# Nanobody variants against TsaE

The nanobody covered a surface of helix, strand and loop on the tRNA threonylcarbamoyladenosine biosynthesis protein TsaE from Dadabacteria bacterium, where acidic side chains lay beside hydrophobic ones. All structures and mutation effects described here were computed by a model, not measured.

Target sequence: MEHGFLLEVGKPEETMLCGEIMGKLIPRGSIVGLTGDLGAGKTVFAKGLARGLGIEEEPNSPTFVIMSCYEGSVPLFHFDVYRLSGGAEFEDTGYEEFFYGDGISVVEWADKIRDVLPANAVIIDIQSPPQGAEESRTIKVTGEGQWLLSFKNTAEQALLASKR

Starting nanobody (VHH, 113 residues): DVQLQASGGGSVQAGGSLRLSCVASQNIDEFNWMGWYRQVPGSQRERVALIANKIKKYAGSVEGRFTISRDNAKNSIYLQMNNLKPEDSAVYYCRASSLRSYWGQGTQVTVSS

Numbering is sequential along each chain and follows no antibody scheme. At the start, binder Y37, R47, L50, K57 and R95 surrounded target E97. CDR1 and CDR2 rested against target F98 and nearby strands, while CDR3 hydrogen-bonded to the backbone of target D92 and T93.

## 1. R100K

Binder R100, in CDR3, grazed target D92 and T93. With lysine there, predicted binding was about the same, and the starting design was kept. K100 brushed only target D92. Both side chains are long and positively charged, which may have made them interchangeable beside this acidic residue.

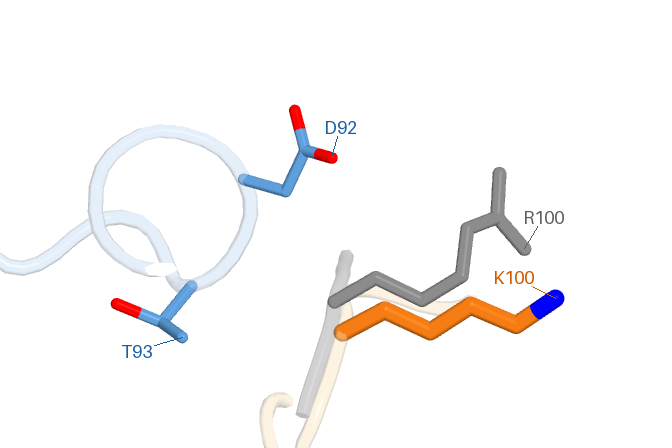
R100K beside target D92 and T93, with the old side chain in gray, the new one in orange and target residues in blue. The close-ups each come from a single predicted structure, whose polar contacts are dashed; the description keeps to bonds found in a majority of the models.

## 2. S98A

This mutation removed the hydroxyl from binder S98, a CDR3 residue in faint contact with target T93. The variant performed comparably in silico and was not carried forward. A98 lightly touched target I66 and T93, while binder N32 gained contact with target V65 and binder K54 with target E71. The hydroxyl appeared dispensable.

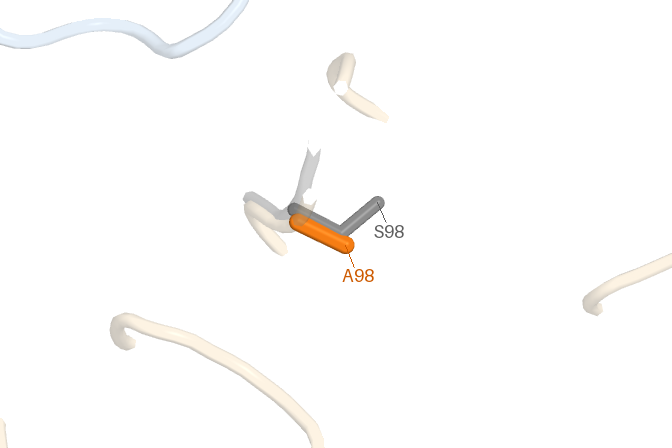
S98A, with no target residue near enough to be drawn.

## 3. W33F/N53Q

Binder W33, in CDR1, lay against target G94, E97 and F98, while N53, in CDR2, only just reached target C69. The double mutant was predicted to bind more tightly and became the best design so far.

F33 retained contact with target G94 and F98, Q53 settled against target C69, and binder K54 met target E71. Binder K57 lost its contact with target F98, and binder R95 its salt bridge to target E97. The longer glutamine may have reached the strand more easily, or the smaller ring may have fitted better, but neither mutation was tested alone.

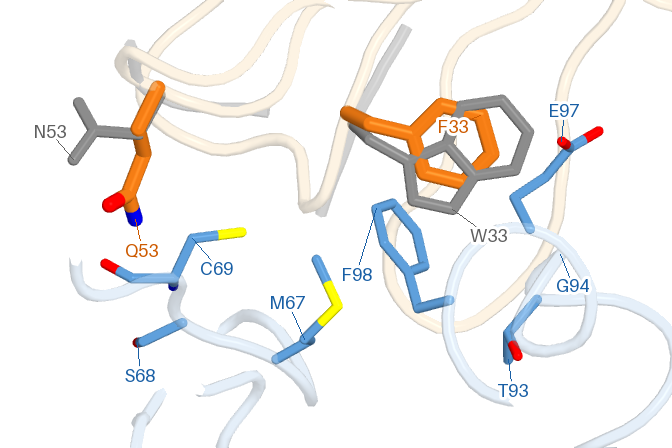
W33F/N53Q with target residues including C69, G94, E97 and F98.

## 4. R100S

In the best design so far, binder R100 had only a glancing contact with target D92. Replacing it with serine was computed to be unfavorable, so arginine stayed. S100 still skimmed target D92, and binder Q53 gained a hydrogen bond to the backbone of target C69. These contacts did not explain the decline, but the earlier tolerance of lysine suggested that positive charge helped near this acidic surface.

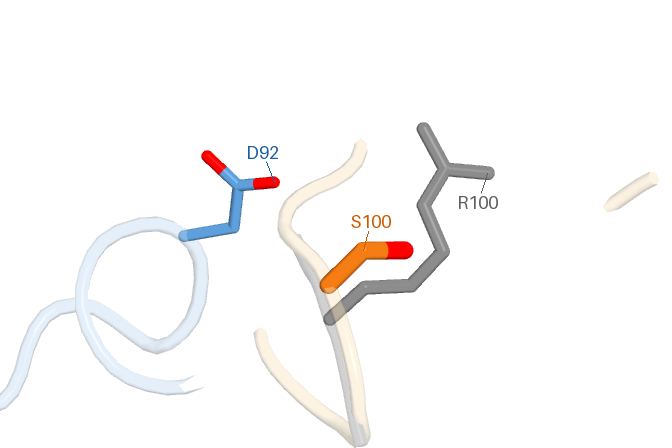
R100S beside target D92.

## 5. S97D

Binder S97, in CDR3, hydrogen-bonded to the backbone of target T93. The aspartate variant underperformed in silico and was set aside.

D97 pressed against target T93 and hydrogen-bonded to the backbone of target G94, and the salt bridge from binder R95 to target E97 returned. However, binder R47 lost its packing against target E97, and binder S101 lost a hydrogen bond to the backbone of target D92. A larger, negatively charged side chain probably sat poorly among the target's carboxylates and disturbed its neighbors.

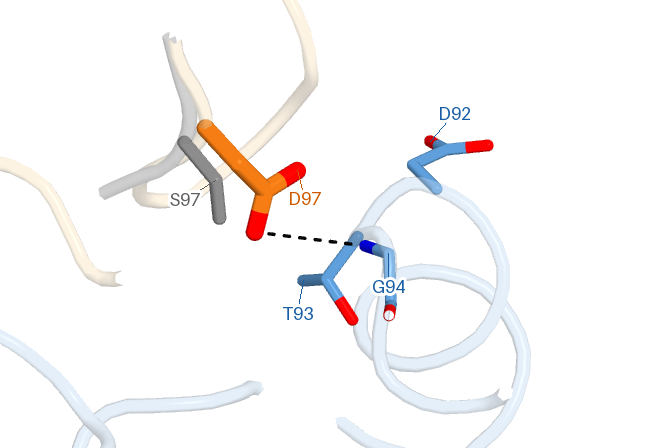
S97D with target D92, T93 and G94.

## 6. F33L

The ring of binder F33 rested on target G94 and F98. With leucine in its place, predicted binding was much weaker, and phenylalanine was retained. The model could not place this variant reliably, so its contacts were unknown. Tryptophan and phenylalanine had both supported a complex, suggesting that a flat aromatic ring covered the glycine and met target F98 in a way that a branched side chain could not.

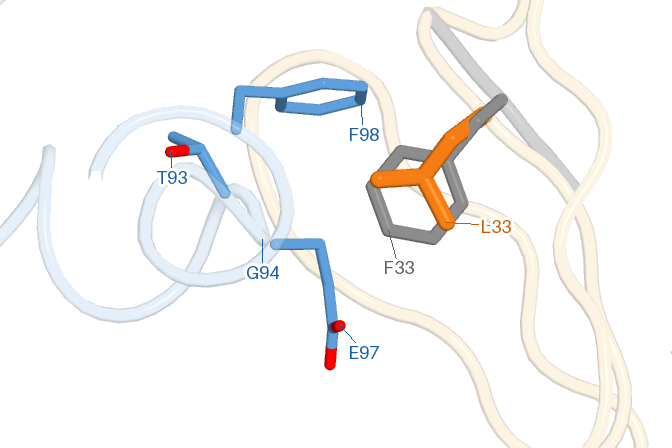
F33L with target T93, G94, E97 and F98.

## 7. R100L

Leucine replaced binder R100, which sat at the edge of contact with target D92. By the model, this variant was less likely to bind, and it was dropped. L100 kept the marginal contact, while binder I55 lost its packing against target C69. Since a small polar residue and a larger hydrophobic one had both fallen short where lysine had not, loss of charge was the likeliest shared cause.

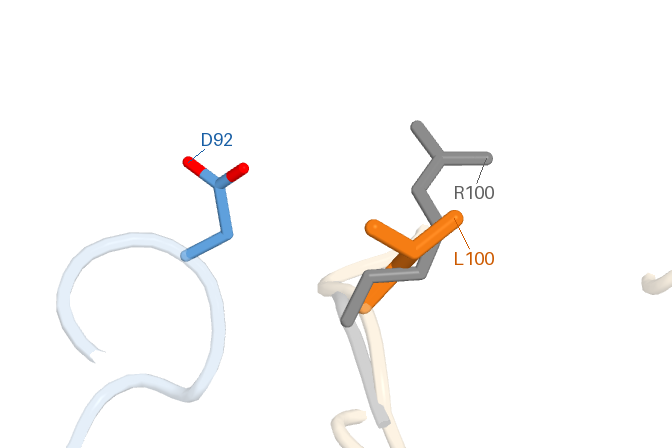
R100L beside target D92.

## 8. S98T

Binder S98 lightly brushed target I66 and T93. Adding a methyl group to make threonine left predicted binding essentially unchanged, and serine stayed. T98 made the same faint contacts. Elsewhere, binder Y37 packed against target E97 and binder R95 formed a salt bridge with target E96, without evident benefit. Position 98 seemed indifferent among the small residues tried, probably because they hardly engaged the target.

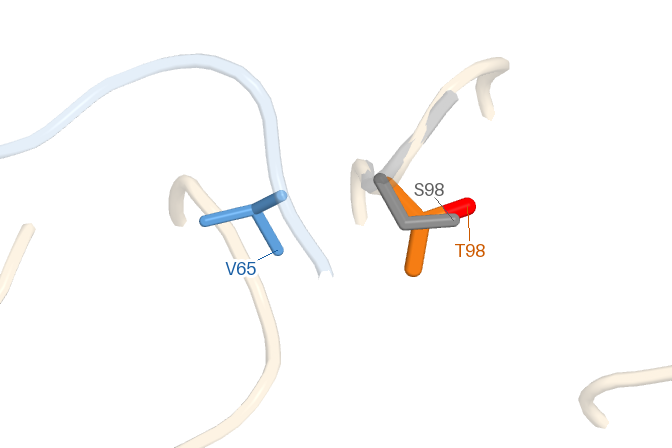
S98T with target V65.

## 9. S97K

Lysine replaced binder S97, the hydrogen-bond partner of the target T93 backbone. The mutation was computed to be strongly unfavorable and was not kept. No dependable binding arrangement emerged from which to read contacts. Although a positive charge might suit an acidic surface, both charges had now fared worse than serine here, pointing to limited room or a need for serine's short hydrogen-bonding side chain.

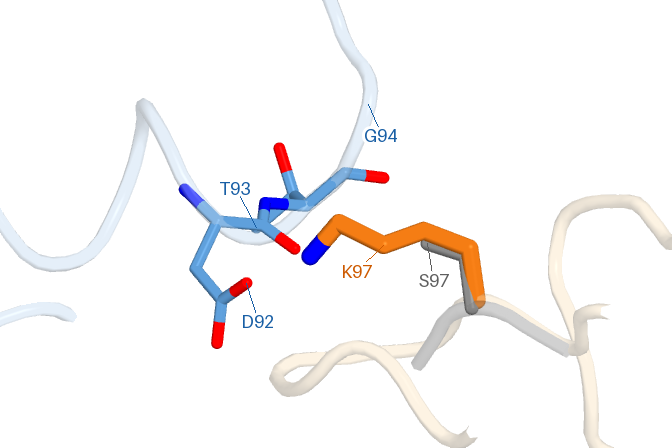
S97K laid onto the earlier design's pose, with target D92, T93 and G94.

## 10. K54S

Binder K54, in CDR2, leaned against target E71. The serine variant was about as likely to bind, by the model, so lysine remained. S54 formed a hydrogen bond to target E71. One modest interaction may have replaced another, or the position may have contributed little either way.

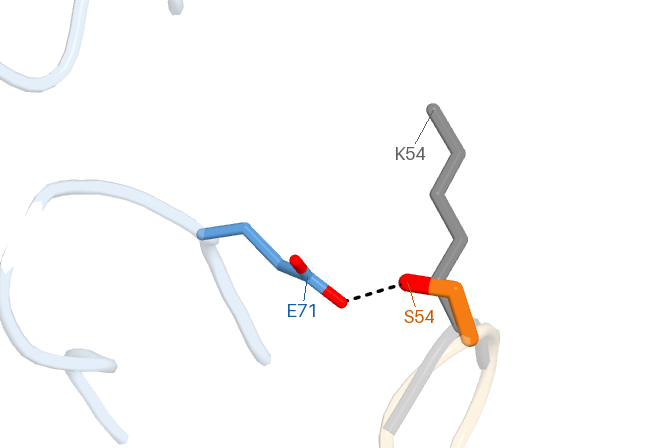
K54S beside target E71.

## 11. N32M

Binder N32, in CDR1, hydrogen-bonded to the backbone of target I66 and M67 and lay against M67. The methionine variant outperformed the best design so far in silico and took its place.

M32 gave up those hydrogen bonds and nestled among target I66, M67, F79, T93 and F98. Binder Q53 gained a hydrogen bond to the backbone of target C69 and binder L99 met target I66, while binder K54 eased away from target E71. The flexible, nonpolar methionine probably filled a largely hydrophobic pocket. Burying such a surface can be worth more than hydrogen bonds, whose partners must first shed water.

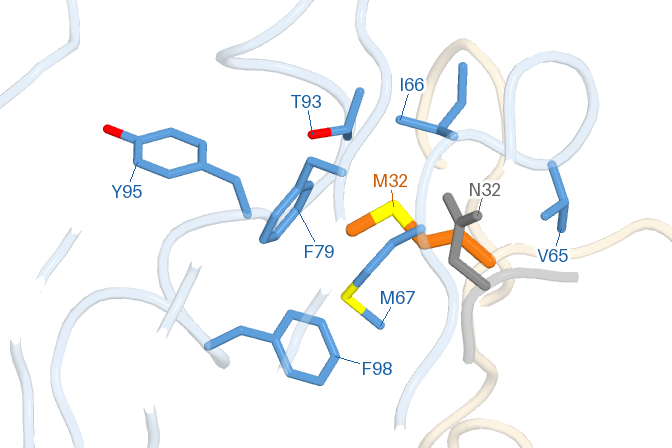
N32M with target residues including I66, M67, F79, T93 and F98.

## 12. L99R

Binder L99, in CDR3, sat against target I66 and R83. Predicted binding was stronger with arginine, and this mutation was carried forward too.

R99 formed a salt bridge with target E89, hydrogen-bonded to the backbone of target R83, and lay along target R83, L84 and E89. This brought it close to the positive charge of R83, but the new interactions apparently outweighed any repulsion. Arginine's long stem can preserve nonpolar contact while its tip reaches polar partners unavailable to leucine.

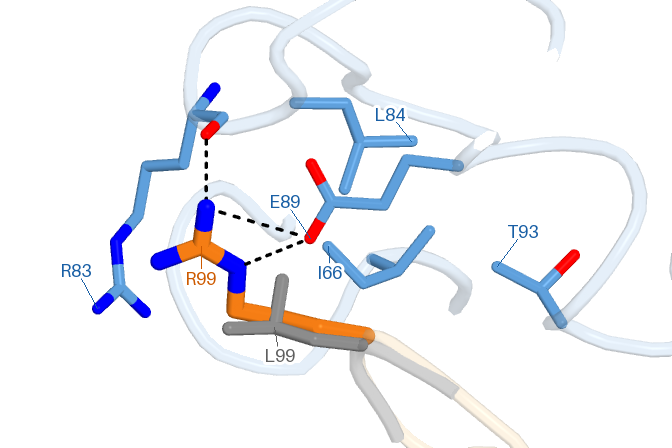
L99R with target I66, R83, L84, E89 and T93.

## 13. S97Y

Binder S97 still held its hydrogen bond to the backbone of target T93 when tyrosine was substituted. The variant was predicted to bind far more weakly and was discarded. The model found no trustworthy placement for it. Tyrosine has a hydroxyl, but carries it at the end of a bulky ring. Aspartate, lysine and tyrosine are all larger than serine, so crowding was a plausible explanation for all three results.

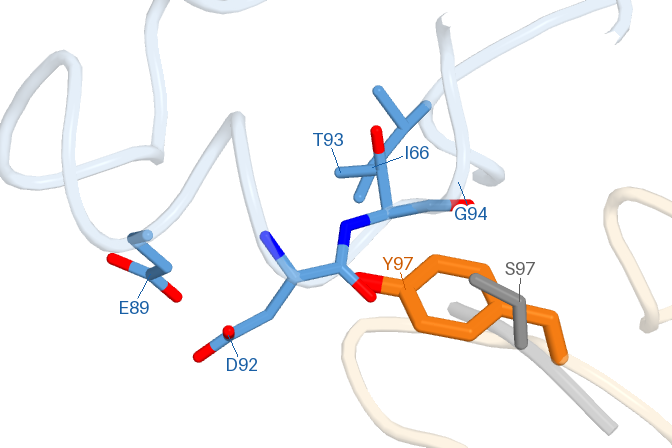
S97Y with target I66, E89, D92, T93 and G94.

## 14. K54S

This mutation recurred in a design carrying M32 and R99, in which binder K54 only grazed target E71. The change was computed to be neutral and was not adopted. S54 also made only slight contact with that glutamate. Similar outcomes in two backgrounds suggested that the interface depended little on this lysine.

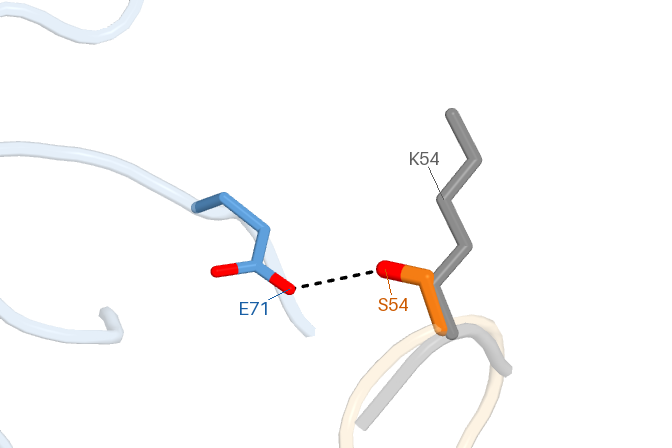
K54S with target E71.

## 15. R95L

Binder R95, in CDR3, formed a salt bridge with target E97 in the best design so far. Leucine made predicted binding weaker, so arginine was kept. L95 had no consistent contact with the target. The salt bridge had come and gone in earlier variants, so arginine may have helped through general attraction to the acidic helix as well as through that particular pairing.

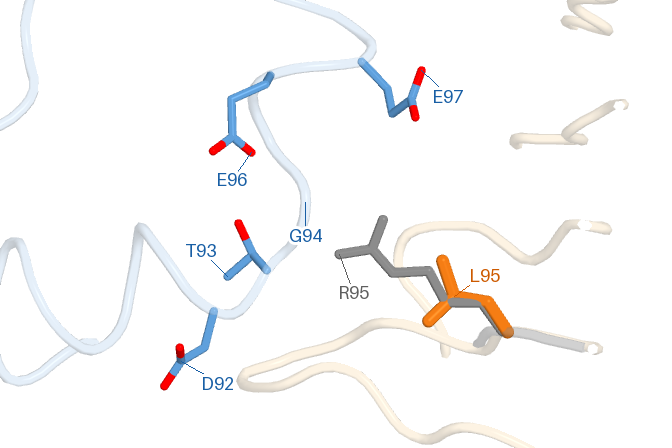
R95L with target D92, T93, G94, E96 and E97.

## The final design

The best design overall was variant 12, carrying N32M/W33F/N53Q/L99R. It was predicted to bind much more tightly than the starting nanobody, and its interface was modelled with confidence.

Final sequence: DVQLQASGGGSVQAGGSLRLSCVASQNIDEFMFMGWYRQVPGSQRERVALIAQKIKKYAGSVEGRFTISRDNAKNSIYLQMNNLKPEDSAVYYCRASSRRSYWGQGTQVTVSS

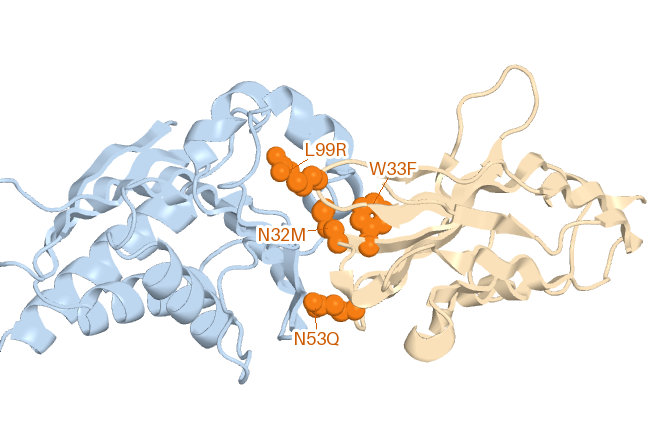
The whole final complex, with the target in pale blue, the binder in pale orange and side chains that differ from the start as orange spheres.

## What this target wants from a binder

The predictions favored nonpolar side chains over the target's hydrophobic patch: methionine at binder position 32, against target I66, M67 and F98, and an aromatic ring at 33, over target G94 and F98. Binder L50, A52, Q53 and I55 extended the coverage from target F98 to the strands around C69, though Q53 was only assessed together with F33.

Near the target's acidic residues, the model preferred positive charge: arginine at binder position 95 for target E97, arginine at 99 for target E89, and arginine or lysine at 100 near target D92. Binder Y37, R47 and K57 also held target E97, and binder S101 bonded to the backbone of target D92, but these were never varied. Binder position 97 did best as a small serine bonded to the backbone of target T93, while positions 54 and 98 tolerated the substitutions tried.

The predictions argued against larger residues at binder position 97, whatever their charge, against replacing the ring at 33 with leucine, and against removing the positive charge at 95 or 100.